# Reading an interface: mutants of a minibinder against a DUF192 domain protein

The binder studied here covers a largely oily patch on a DUF192 domain-containing protein from Selenomonadaceae. Three stretches of strand form much of that patch: Gln10 to Gln15, Ser19 to His21, and Thr82 to Ile84. Ile63 and Met65 add more greasy surface, and loop residues Leu6, Phe24 and Met25 lie around the edge. Polar features are fewer, notably Glu64, Gln15 and the exposed backbone of the strands.

The binder is a 92-residue minibinder. Its first two strands pair with target strands backbone to backbone, its helix 2 lies across Met12, Leu14 and Ile20, and its helix 3 reaches Phe24. All structures and outcomes here are computed, not measured.

Target sequence: MGRSRLPLGQGMLLQPCNSIHMMFMRQSLDLVYIDKGNMIIKKVPNIRPWIGVSMCKKADAVIEMPVGSIEYYGYEVGNILTFIK
Starting binder sequence: DDRNRLFDPDADPPGTLVVVYEARIRDGRIIVRRADGSIEAEFDAATARELGLSPDLSEAELRDVAQVLARAFHAGAPPDAIAQLLRAALRR

A model of the two together, with the target as the first chain:
Amino acid sequence: MGRSRLPLGQGMLLQPCNSIHMMFMRQSLDLVYIDKGNMIIKKVPNIRPWIGVSMCKKADAVIEMPVGSIEYYGYEVGNILTFIK
Amino acid sequence: DDRNRLFDPDADPPGTLVVVYEARIRDGRIIVRRADGSIEAEFDAATARELGLSPDLSEAELRDVAQVLARAFHAGAPPDAIAQLLRAALRR
Repeated sequence: MGRSRLPLGQGMLLQPCNSIHMMFMRQSLDLVYIDKGNMIIKKVPNIRPWIGVSMCKKADAVIEMPVGSIEYYGYEVGNILTFIK
Repeated sequence: DDRNRLFDPDADPPGTLVVVYEARIRDGRIIVRRADGSIEAEFDAATARELGLSPDLSEAELRDVAQVLARAFHAGAPPDAIAQLLRAALRR
């Protein structure tokens, strides 16, 4: 029953995007905001369902990931994410 | 688009992401793509009319729609649930 959410290692990209709201979400997410160089410029672990709101004005895109992804992979501001084609 | 592929634990360093859906806004349209680059869905003025929504969405409204669509497609939400979520998100 918990298999409807993203597995670790997968994400959803939203571009252009510099803000996120969790209205109508039933589960928490981890968010990272990235610039055009894929550098993490803000991390938001465990953004709460329904009431969660986040913004990073300078972001080019947001990646939504399963809750726990930031901690599991050790993502930090300044890290450059690698997307493999 | 070189941001999409399946994770390969033998080749990929830790922290590599596989983007399974991407939602991009272009010229007042939202295109949702799968990891292989194929189009999962498009949302434009004609789609809005078919769902009973305003066809004249602002940039902020399009960003909200893109967030809802990407999450709904990944979660496997049925079309009527997606329409209800979009109507609620747009408050019209």

Each mutant is compared with the parent, meaning the best design so far. A mutant predicted to bind better becomes the new parent; otherwise the parent stays. Try to answer each question before reading its result.

1. What's the verdict on alanine 89 to asparagine? Ala89 sits on the binder's helix 3, where its small side chain only grazes target Phe24. Result: Neutral. Predicted binding is about the same, and the parent stays. Asn89 forms a hydrogen bond to target His21, yet this brings no predicted gain. Perhaps the polar side chain gives up about as much contact with water as it wins from the target.

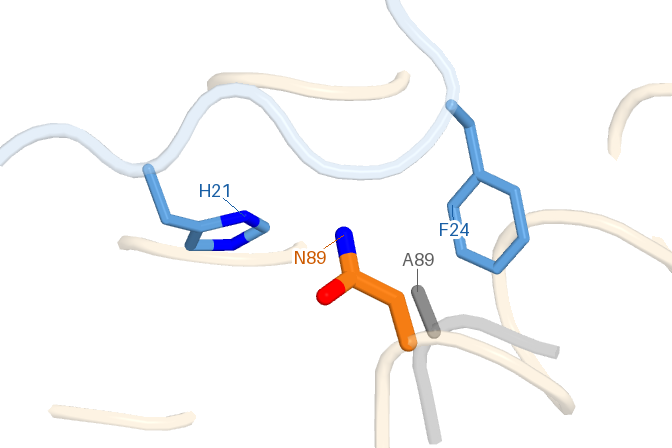
Alanine 89 to asparagine, near target His21 and Phe24; the old side chain is gray, the new one orange and the target's residues blue. These views use one predicted model apiece and draw its polar contacts as dashes; only those that persist from model to model count as bonds in the text.

2. Is the combination of glycine 15 to serine, glutamine 67 to alanine and arginine 71 to glutamate a neutral change as far as binding goes? In the parent, the backbone of loop residue Gly15 hydrogen-bonds to target Tyr75. On helix 2, Gln67 packs against Leu14 and Ile20 and hydrogen-bonds to the backbone of Ser19 and His21. Arg71 packs against Met12 and Met25, hydrogen-bonds to the backbone of His21 and forms a salt bridge with Glu64. Result: No, it's predicted to be strongly detrimental. The model finds no trustworthy placement for the mutant, so its new contacts can't be read. Putting a negative charge near Glu64 is a plausible contributor, but three mutations arrive together and the blame can't be divided.

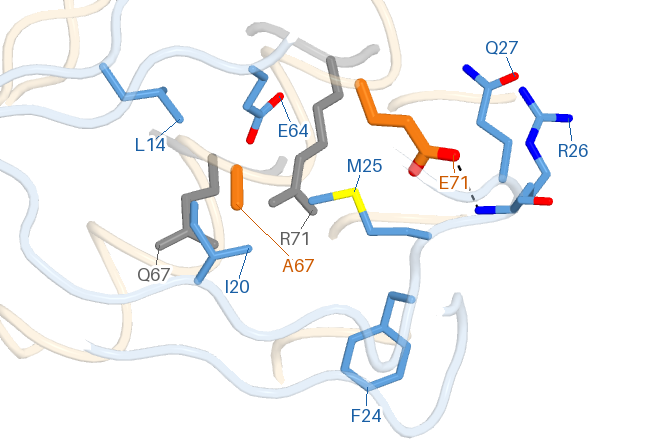
Arginine 71 to glutamate and glutamine 67 to alanine, with target residues including Leu14, Ile20, Met25 and Glu64.

3. Does pairing aspartate 2 to isoleucine with alanine 23 to lysine sacrifice binding strength? Asp2, in the N-terminal loop, makes only slight contact with target Phe83, Ile84 and Lys85. Ala23, in strand 2, shares backbone hydrogen bonds with Leu13 and Gln15. Result: Yes, much of the predicted strength is sacrificed. No reliable pose emerges, so there are no new contacts to interpret. A long, charged lysine in place of a small alanine may disturb the strand pairing, though the change at position 2 could also contribute.

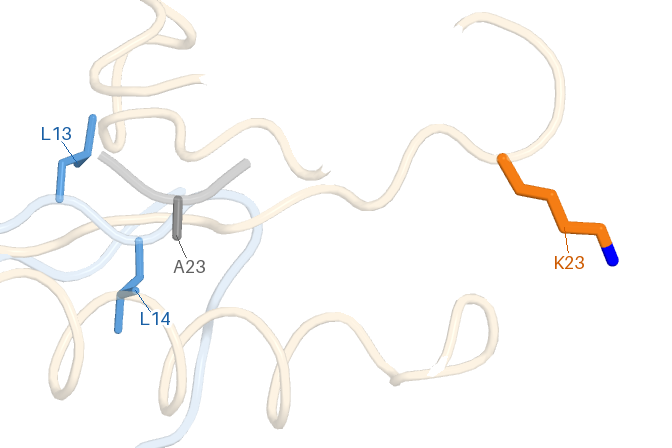
Alanine 23 to lysine, laid onto the earlier design's pose, beside target Leu13 and Leu14.

4. Does alanine 70 to leucine compromise binding relative to the parent? Ala70 is on helix 2, facing target Met12 and Leu14 but making only faint contact with them. Result: No, it's a predicted improvement, and the mutant becomes the new parent. Leu70 now packs against Met12. Nearby, Ile25 shifts from Pro16 to Leu14, and Arg63 gains contacts with Cys17 and Ser19, while Arg5 loses Ile84 and Gln67 loses Leu14. As this is a single mutation, the gain belongs to it, probably because a larger oily side chain suits an oily surface.

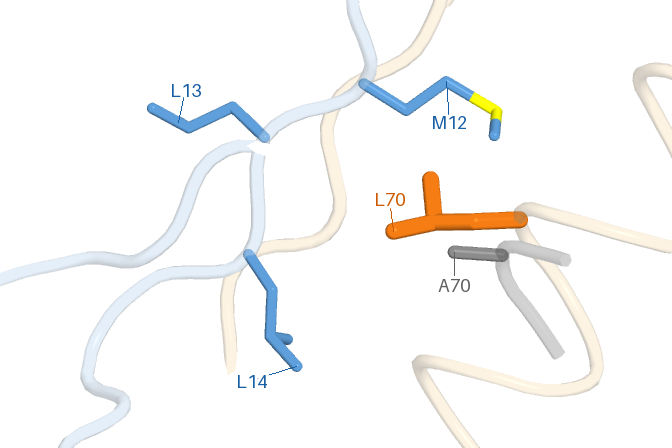
Alanine 70 to leucine, against target Met12, Leu13 and Leu14.

5. Would the valine 18 to phenylalanine mutant outcompete the parent for the target? Val18 lies in strand 1, sharing backbone hydrogen bonds with Gly9 and Gly11 and packing against Ile84. Result: No, it would plausibly lose by a wide margin, according to the model. The mutant has no dependable pose, so the fate of those contacts is unknown. Phenylalanine is oily like valine but much bulkier, which suggests that size is the difficulty in this closely paired strand.

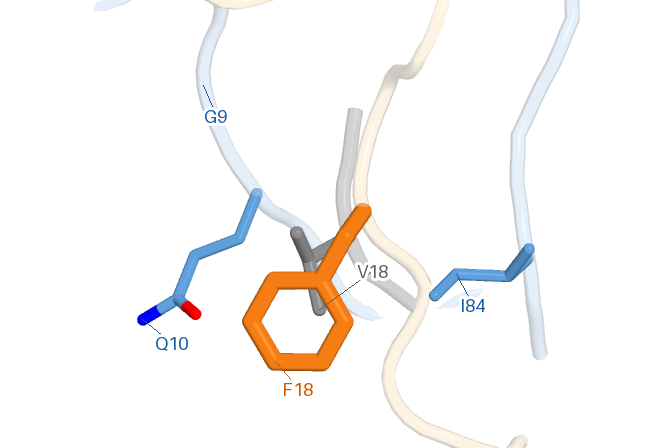
Valine 18 to phenylalanine, near target Gly9, Gln10 and Ile84.

6. Does combining glutamate 42 to threonine with alanine 89 to threonine hurt the binder's binding? Glu42, in strand 4, has no steady contact with the target. Ala89, on helix 3, lightly touches Phe24. Result: No, it's predicted to help, and both mutations are carried forward. Neither new side chain explains why: Thr42 still has no steady target contact, and Thr89 still only brushes Phe24. Elsewhere, Val19 gains backbone pairing with Ile84, Gln67 regains Leu14 but lets go of Glu64, and Arg71 hydrogen-bonds to the backbone of His21. Arg63 loses its hydrogen bond to Ser19. The contacts don't show which mutation matters.

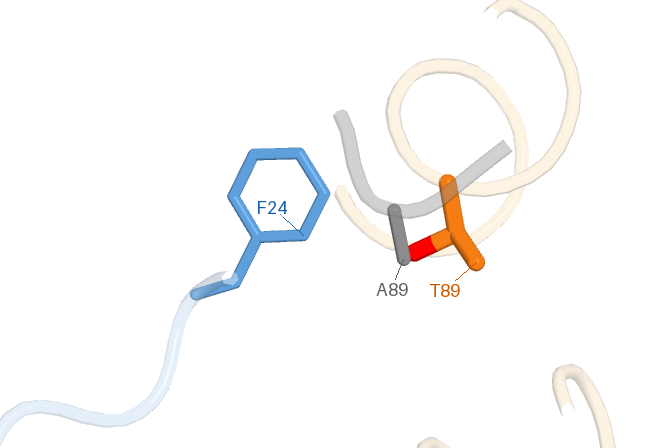
Alanine 89 to threonine, beside target Phe24.

7. What's the verdict on tyrosine 21 to lysine, alanine 45 to lysine and alanine 66 to serine together? Tyr21, in strand 2, pairs with target Leu13 through its backbone. Ala45, on helix 1, has no steady target contact, and Ala66, on helix 2, packs against Leu14. Result: Favorable: binding is predicted to improve, and all three mutations join the parent. Lys21 keeps the pairing with Leu13 and also packs against Met12, perhaps because its long carbon chain can lie along an oily neighbor. Lys45 remains without steady contact, and Ser66 touches Leu14 only lightly. Gly15 gains backbone pairing with Thr82 and Ile25 returns to Pro16, while Val19, Arg63 and Asp64 each lose a contact. No single mutation can claim the improvement.

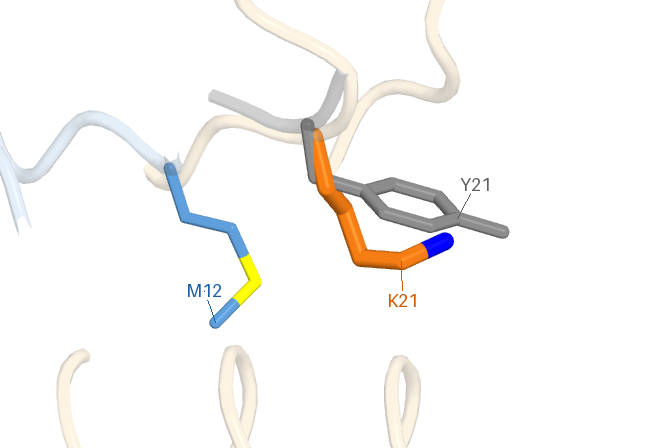
Tyrosine 21 to lysine, beside target Met12.

8. Is the trio of leucine 17 to glycine, glutamine 67 to alanine and alanine 75 to leucine a neutral change as far as binding goes? Leu17, in strand 1, packs against Met65, Leu81 and Phe83 and pairs through its backbone with Thr82 and Ile84. Gln67 packs against Leu14 and Ile20 and hydrogen-bonds to the backbone of Ser19 and His21. Ala75, also on helix 2, rests against Ser4. Result: No, the prediction is severely detrimental. The model can't place this mutant with confidence. Glycine has no side chain to fill the greasy area that Leu17 covers, a likely part of the loss, although the other two mutations may share in it.

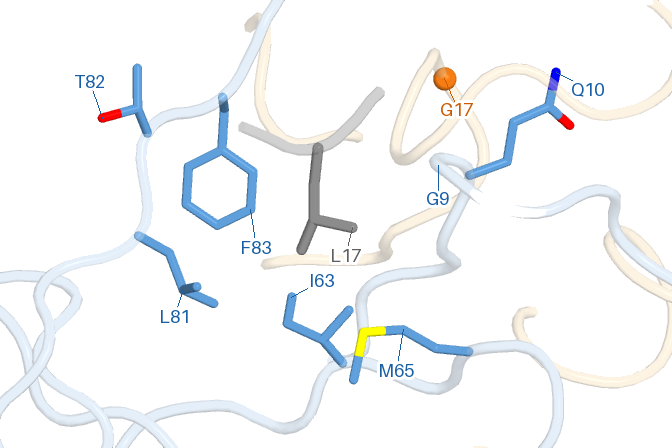
Leucine 17 to glycine, laid onto the earlier design's pose, with target residues including Met65, Leu81 and Phe83.

9. Does changing leucine 17 to threonine and lysine 21 to valine sacrifice binding strength? Leu17 has the oily contacts and backbone pairing just described. Lys21 packs against Met12 and pairs with Leu13. Result: Yes, a large share of the predicted strength goes. The binder shifts on the target: Thr17 now packs against Leu6, while Val21 pairs with Thr82 and packs against Thr82 and Ile84. Val18 also loses its pairing with Gly9. Threonine is smaller and more polar than leucine, so it may anchor this oily region poorly, but the two mutations can't be separated.

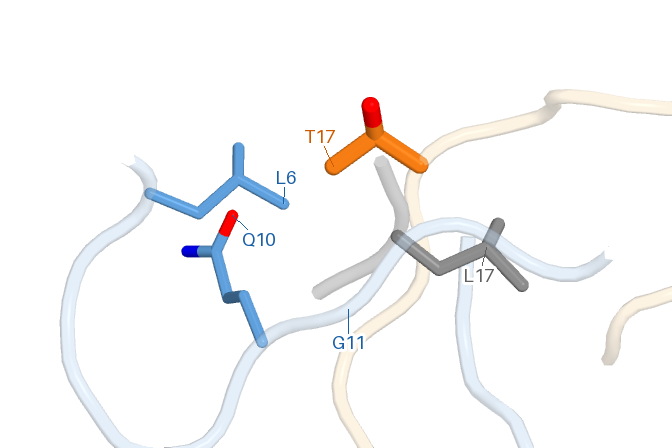
Leucine 17 to threonine, with the old binder laid onto the new pose, near target Leu6, Gln10 and Gly11.

10. Does the set of arginine 3 to glutamine, leucine 85 to phenylalanine and threonine 89 to glycine compromise binding relative to the parent? Arg3, in the N-terminal loop, is only loosely in touch with Ile84 and Lys85. On helix 3, Leu85 packs against Phe24 and Thr89 grazes it. Result: Yes, it's predicted to compromise binding badly. Gln3 has no steady contact, and both Phe85 and Gly89 merely skim Phe24. Val18 gains packing against Ile84 and Val19 gains pairing with it, without rescuing the prediction. The weaker hold on Phe24 may matter, since the larger ring at position 85 doesn't pack as leucine did.

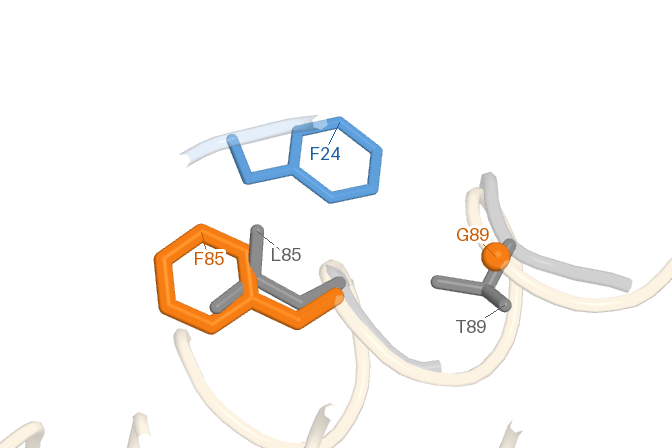
Leucine 85 to phenylalanine and threonine 89 to glycine, around target Phe24.

11. Would a mutant with lysine 21 to alanine and glutamine 67 to arginine outcompete the parent for the target? Lys21 packs against Met12 and pairs with Leu13. Gln67 packs against Leu14 and Ile20 and hydrogen-bonds to the backbone of Ser19 and His21. Result: No, plausibly it would lose heavily, by this prediction. Ala21 keeps both of its contacts, and Arg67 still packs against Leu14 and Ile20. What disappears is the hydrogen bonding from position 67 to Ser19 and His21. Arginine is larger and charged, so it may not fit where glutamine did, though Ala21 could also play a part.

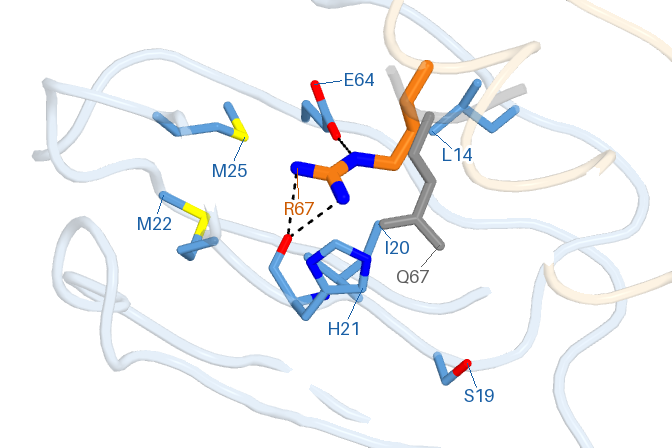
Glutamine 67 to arginine, with target residues including Leu14, Ser19, Ile20 and His21.

12. Does valine 68 to glutamine hurt the binder's binding? Val68 is on helix 2, between contact residues, but has no steady contact with the target itself. Result: Yes, it's predicted to hurt binding greatly. The mutant has no pose worth trusting, and the parent's contacts don't explain the drop. One possibility is that this oily side chain helps the binder hold its own shape, which a polar glutamine would do less well.

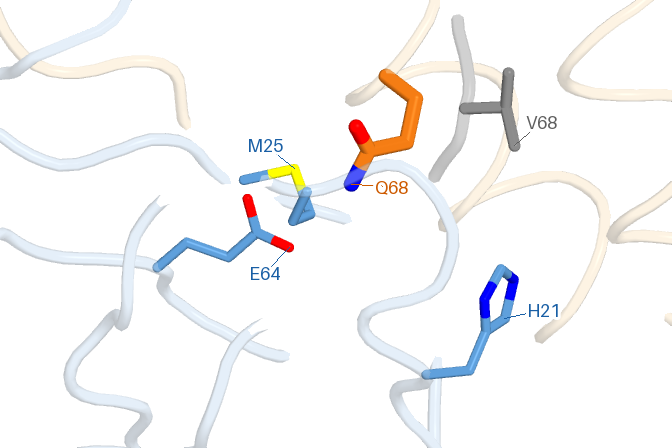
Valine 68 to glutamine, laid onto the earlier design's pose, near target His21, Met25 and Glu64.

13. What's the verdict on arginine 71 to glutamate by itself? In the current parent, Arg71 hydrogen-bonds to the backbone of His21, packs against Met25 and forms a salt bridge with Glu64. Result: Unfavorable, with much weaker binding predicted. The model loses its confident placement of the binder. Here the mutation stands alone, so the loss is its own. The likely reason is charge: arginine attracts Glu64, whereas glutamate would repel it.

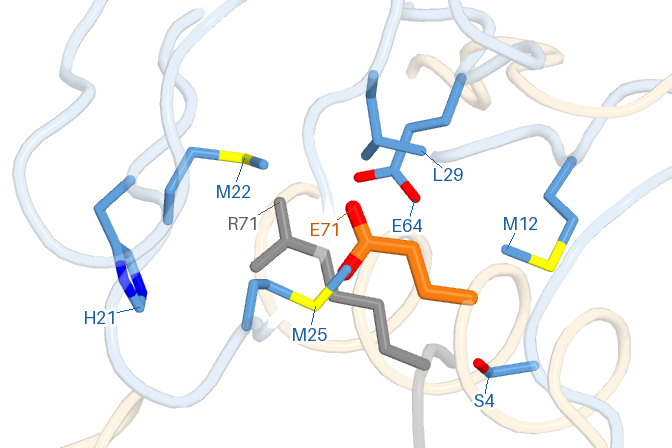
Arginine 71 to glutamate, laid onto the earlier design's pose, with target residues including His21, Met25 and Glu64.

14. Is the combination of glycine 15 to asparagine, leucine 70 to phenylalanine and alanine 75 to tryptophan a neutral change as far as binding goes? Gly15 pairs through its backbone with Thr82, Leu70 packs against Met12 and Leu14, and Ala75 rests against Ser4. Result: No, it's predicted to be highly detrimental. Asn15 keeps its pairing and adds Asn79 and Leu81, but Phe70 retains only Met12, and Trp75 moves to Met25. Arg71 loses its salt bridge with Glu64, Gln67 loses Leu14, and Val18 loses Gly9. New hydrogen bonds from Thr16 to Tyr75 and from Arg71 to the backbone of Met23 don't compensate. The two bulky rings may crowd helix 2, but the mutations aren't tested apart.

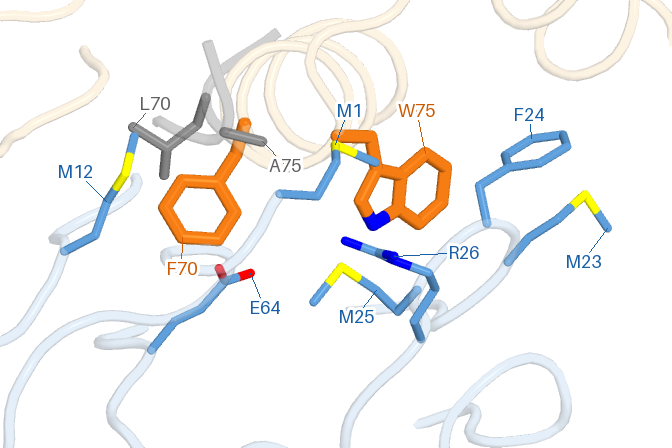
Leucine 70 to phenylalanine and alanine 75 to tryptophan, with target residues including Met12, Met25 and Glu64.

15. Does the trio of arginine 3 to aspartate, arginine 24 to serine and threonine 89 to isoleucine sacrifice binding strength? Arg3 is in slight contact with Ile84 and Lys85, Arg24 in strand 2 hydrogen-bonds to Gln15, and Thr89 skims Phe24. Result: Yes, the predicted sacrifice is large. Ile89 does pack against His21, Met23 and Phe24, but Asp3 has no steady contact and Ser24 hardly reaches Gln15. Gly15 also loses its pairing with Thr82, and Ile25 its packing against Pro16. Serine's shorter side chain may explain the lost bond to Gln15; how much each mutation costs is unclear.

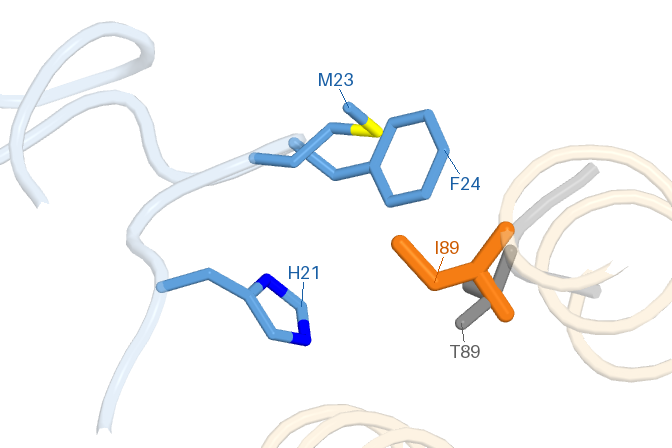
Threonine 89 to isoleucine, beside target His21, Met23 and Phe24.

16. Does histidine 74 to glutamine compromise binding relative to the parent? His74, on helix 2, packs against Ser4, Leu6 and Met12. Result: Yes, the model expects it to compromise binding severely. The pose moves, and Gln74 holds on to Met12 but not to Ser4 or Leu6. With only one mutation, the loss can be traced to this position. Glutamine lacks histidine's aromatic ring, which probably makes it a poorer packing partner here.

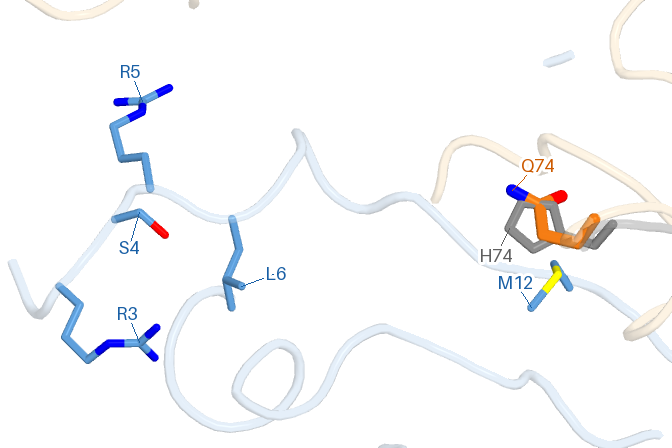
Histidine 74 to glutamine, with target residues including Ser4, Leu6 and Met12.

17. Would a mutant carrying phenylalanine 7 to valine and glycine 15 to serine outcompete the parent for the target? Phe7, in the N-terminal loop, packs against Gly9 and Tyr73. Gly15 pairs through its backbone with Thr82. Result: No, plausibly it would lose by a large margin, as modelled. With no believable pose, the replacement contacts stay unknown. Valine is smaller and has no aromatic ring, so it probably covers Tyr73 less well, but Ser15 may be partly responsible.

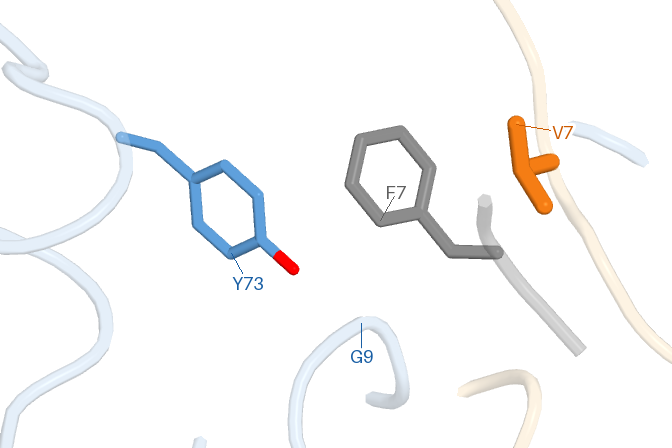
Phenylalanine 7 to valine, laid onto the earlier design's pose, near target Gly9 and Tyr73.

18. Does combining leucine 6 to asparagine, isoleucine 25 to glycine and leucine 85 to lysine hurt the binder's binding? Leu6, in the N-terminal loop, packs against Gln10. Ile25, in strand 2, pairs with Gln15 and packs against Pro16. Leu85, on helix 3, packs against Phe24. Result: Yes, it's predicted to hurt binding substantially. The mutant yields no secure pose. All three mutations remove an oily side chain from the interface, a reasonable explanation for the loss as a whole, though not for any one of them.

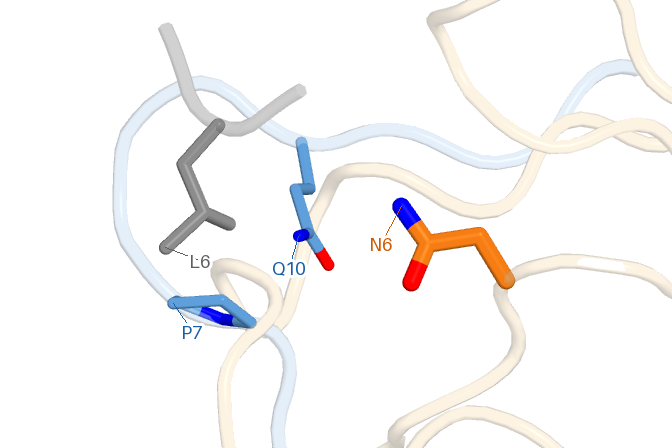
Leucine 6 to asparagine, laid onto the earlier design's pose, near target Pro7 and Gln10.

The overall best is therefore the mutant from question 7. It carries six mutations relative to the start: Tyr21 to lysine, Glu42 to threonine, Ala45 to lysine, Ala66 to serine, Ala70 to leucine and Ala89 to threonine. It is predicted to bind far better than the starting design.

Final binder sequence: DDRNRLFDPDADPPGTLVVVKEARIRDGRIIVRRADGSIEATFDKATARELGLSPDLSEAELRDVSQVLLRAFHAGAPPDAIAQLLRATLRR

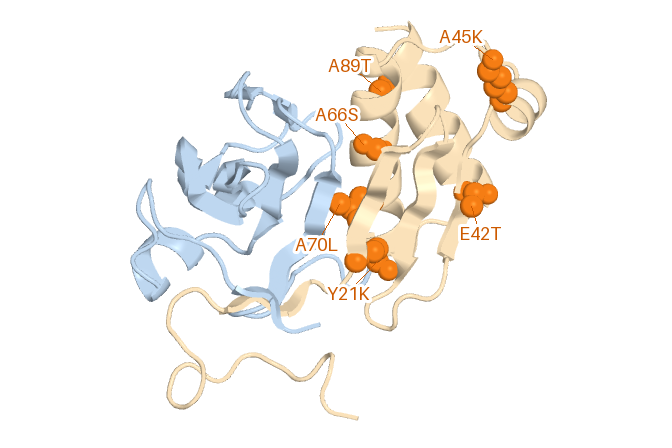
The whole final complex, with the target pale blue, the binder pale orange and the side chains that differ from the start shown as orange spheres.

What does this target want from a binder? The predictions favor a strand that pairs with the target's edge while placing modest oily side chains on it. Leu17 covers Met65, Leu81 and Phe83, and both mutants that replace it do badly, though never with that mutation alone. Val18 is clearer: phenylalanine fails there by itself, so bulk is best avoided.

Helix 2 needs a mixture. Position 70 favors leucine over alanine against Met12 and Leu14; phenylalanine appears only in a losing combination. Position 71 favors a positive charge facing Glu64, and a negative one should be avoided. Position 74 favors histidine over glutamine. Gln67, which both packs and hydrogen-bonds, looks worth keeping, but its replacements are never tested alone. Val68 also deserves protection, despite having no steady target contact.

At the edges, Phe7 on Tyr73 and Leu85 on Phe24 suggest a taste for oily side chains, again with the doubt that comes from combined mutations. Lys21 and Thr89 belong to winning combinations, but their own shares are unknown. Finally, an added contact is no guarantee: Asn89 gains a hydrogen bond without a predicted benefit, and Ile89 gains packing in a mutant that loses badly. The predictions favor keeping the central contacts intact before reaching for new ones at the rim.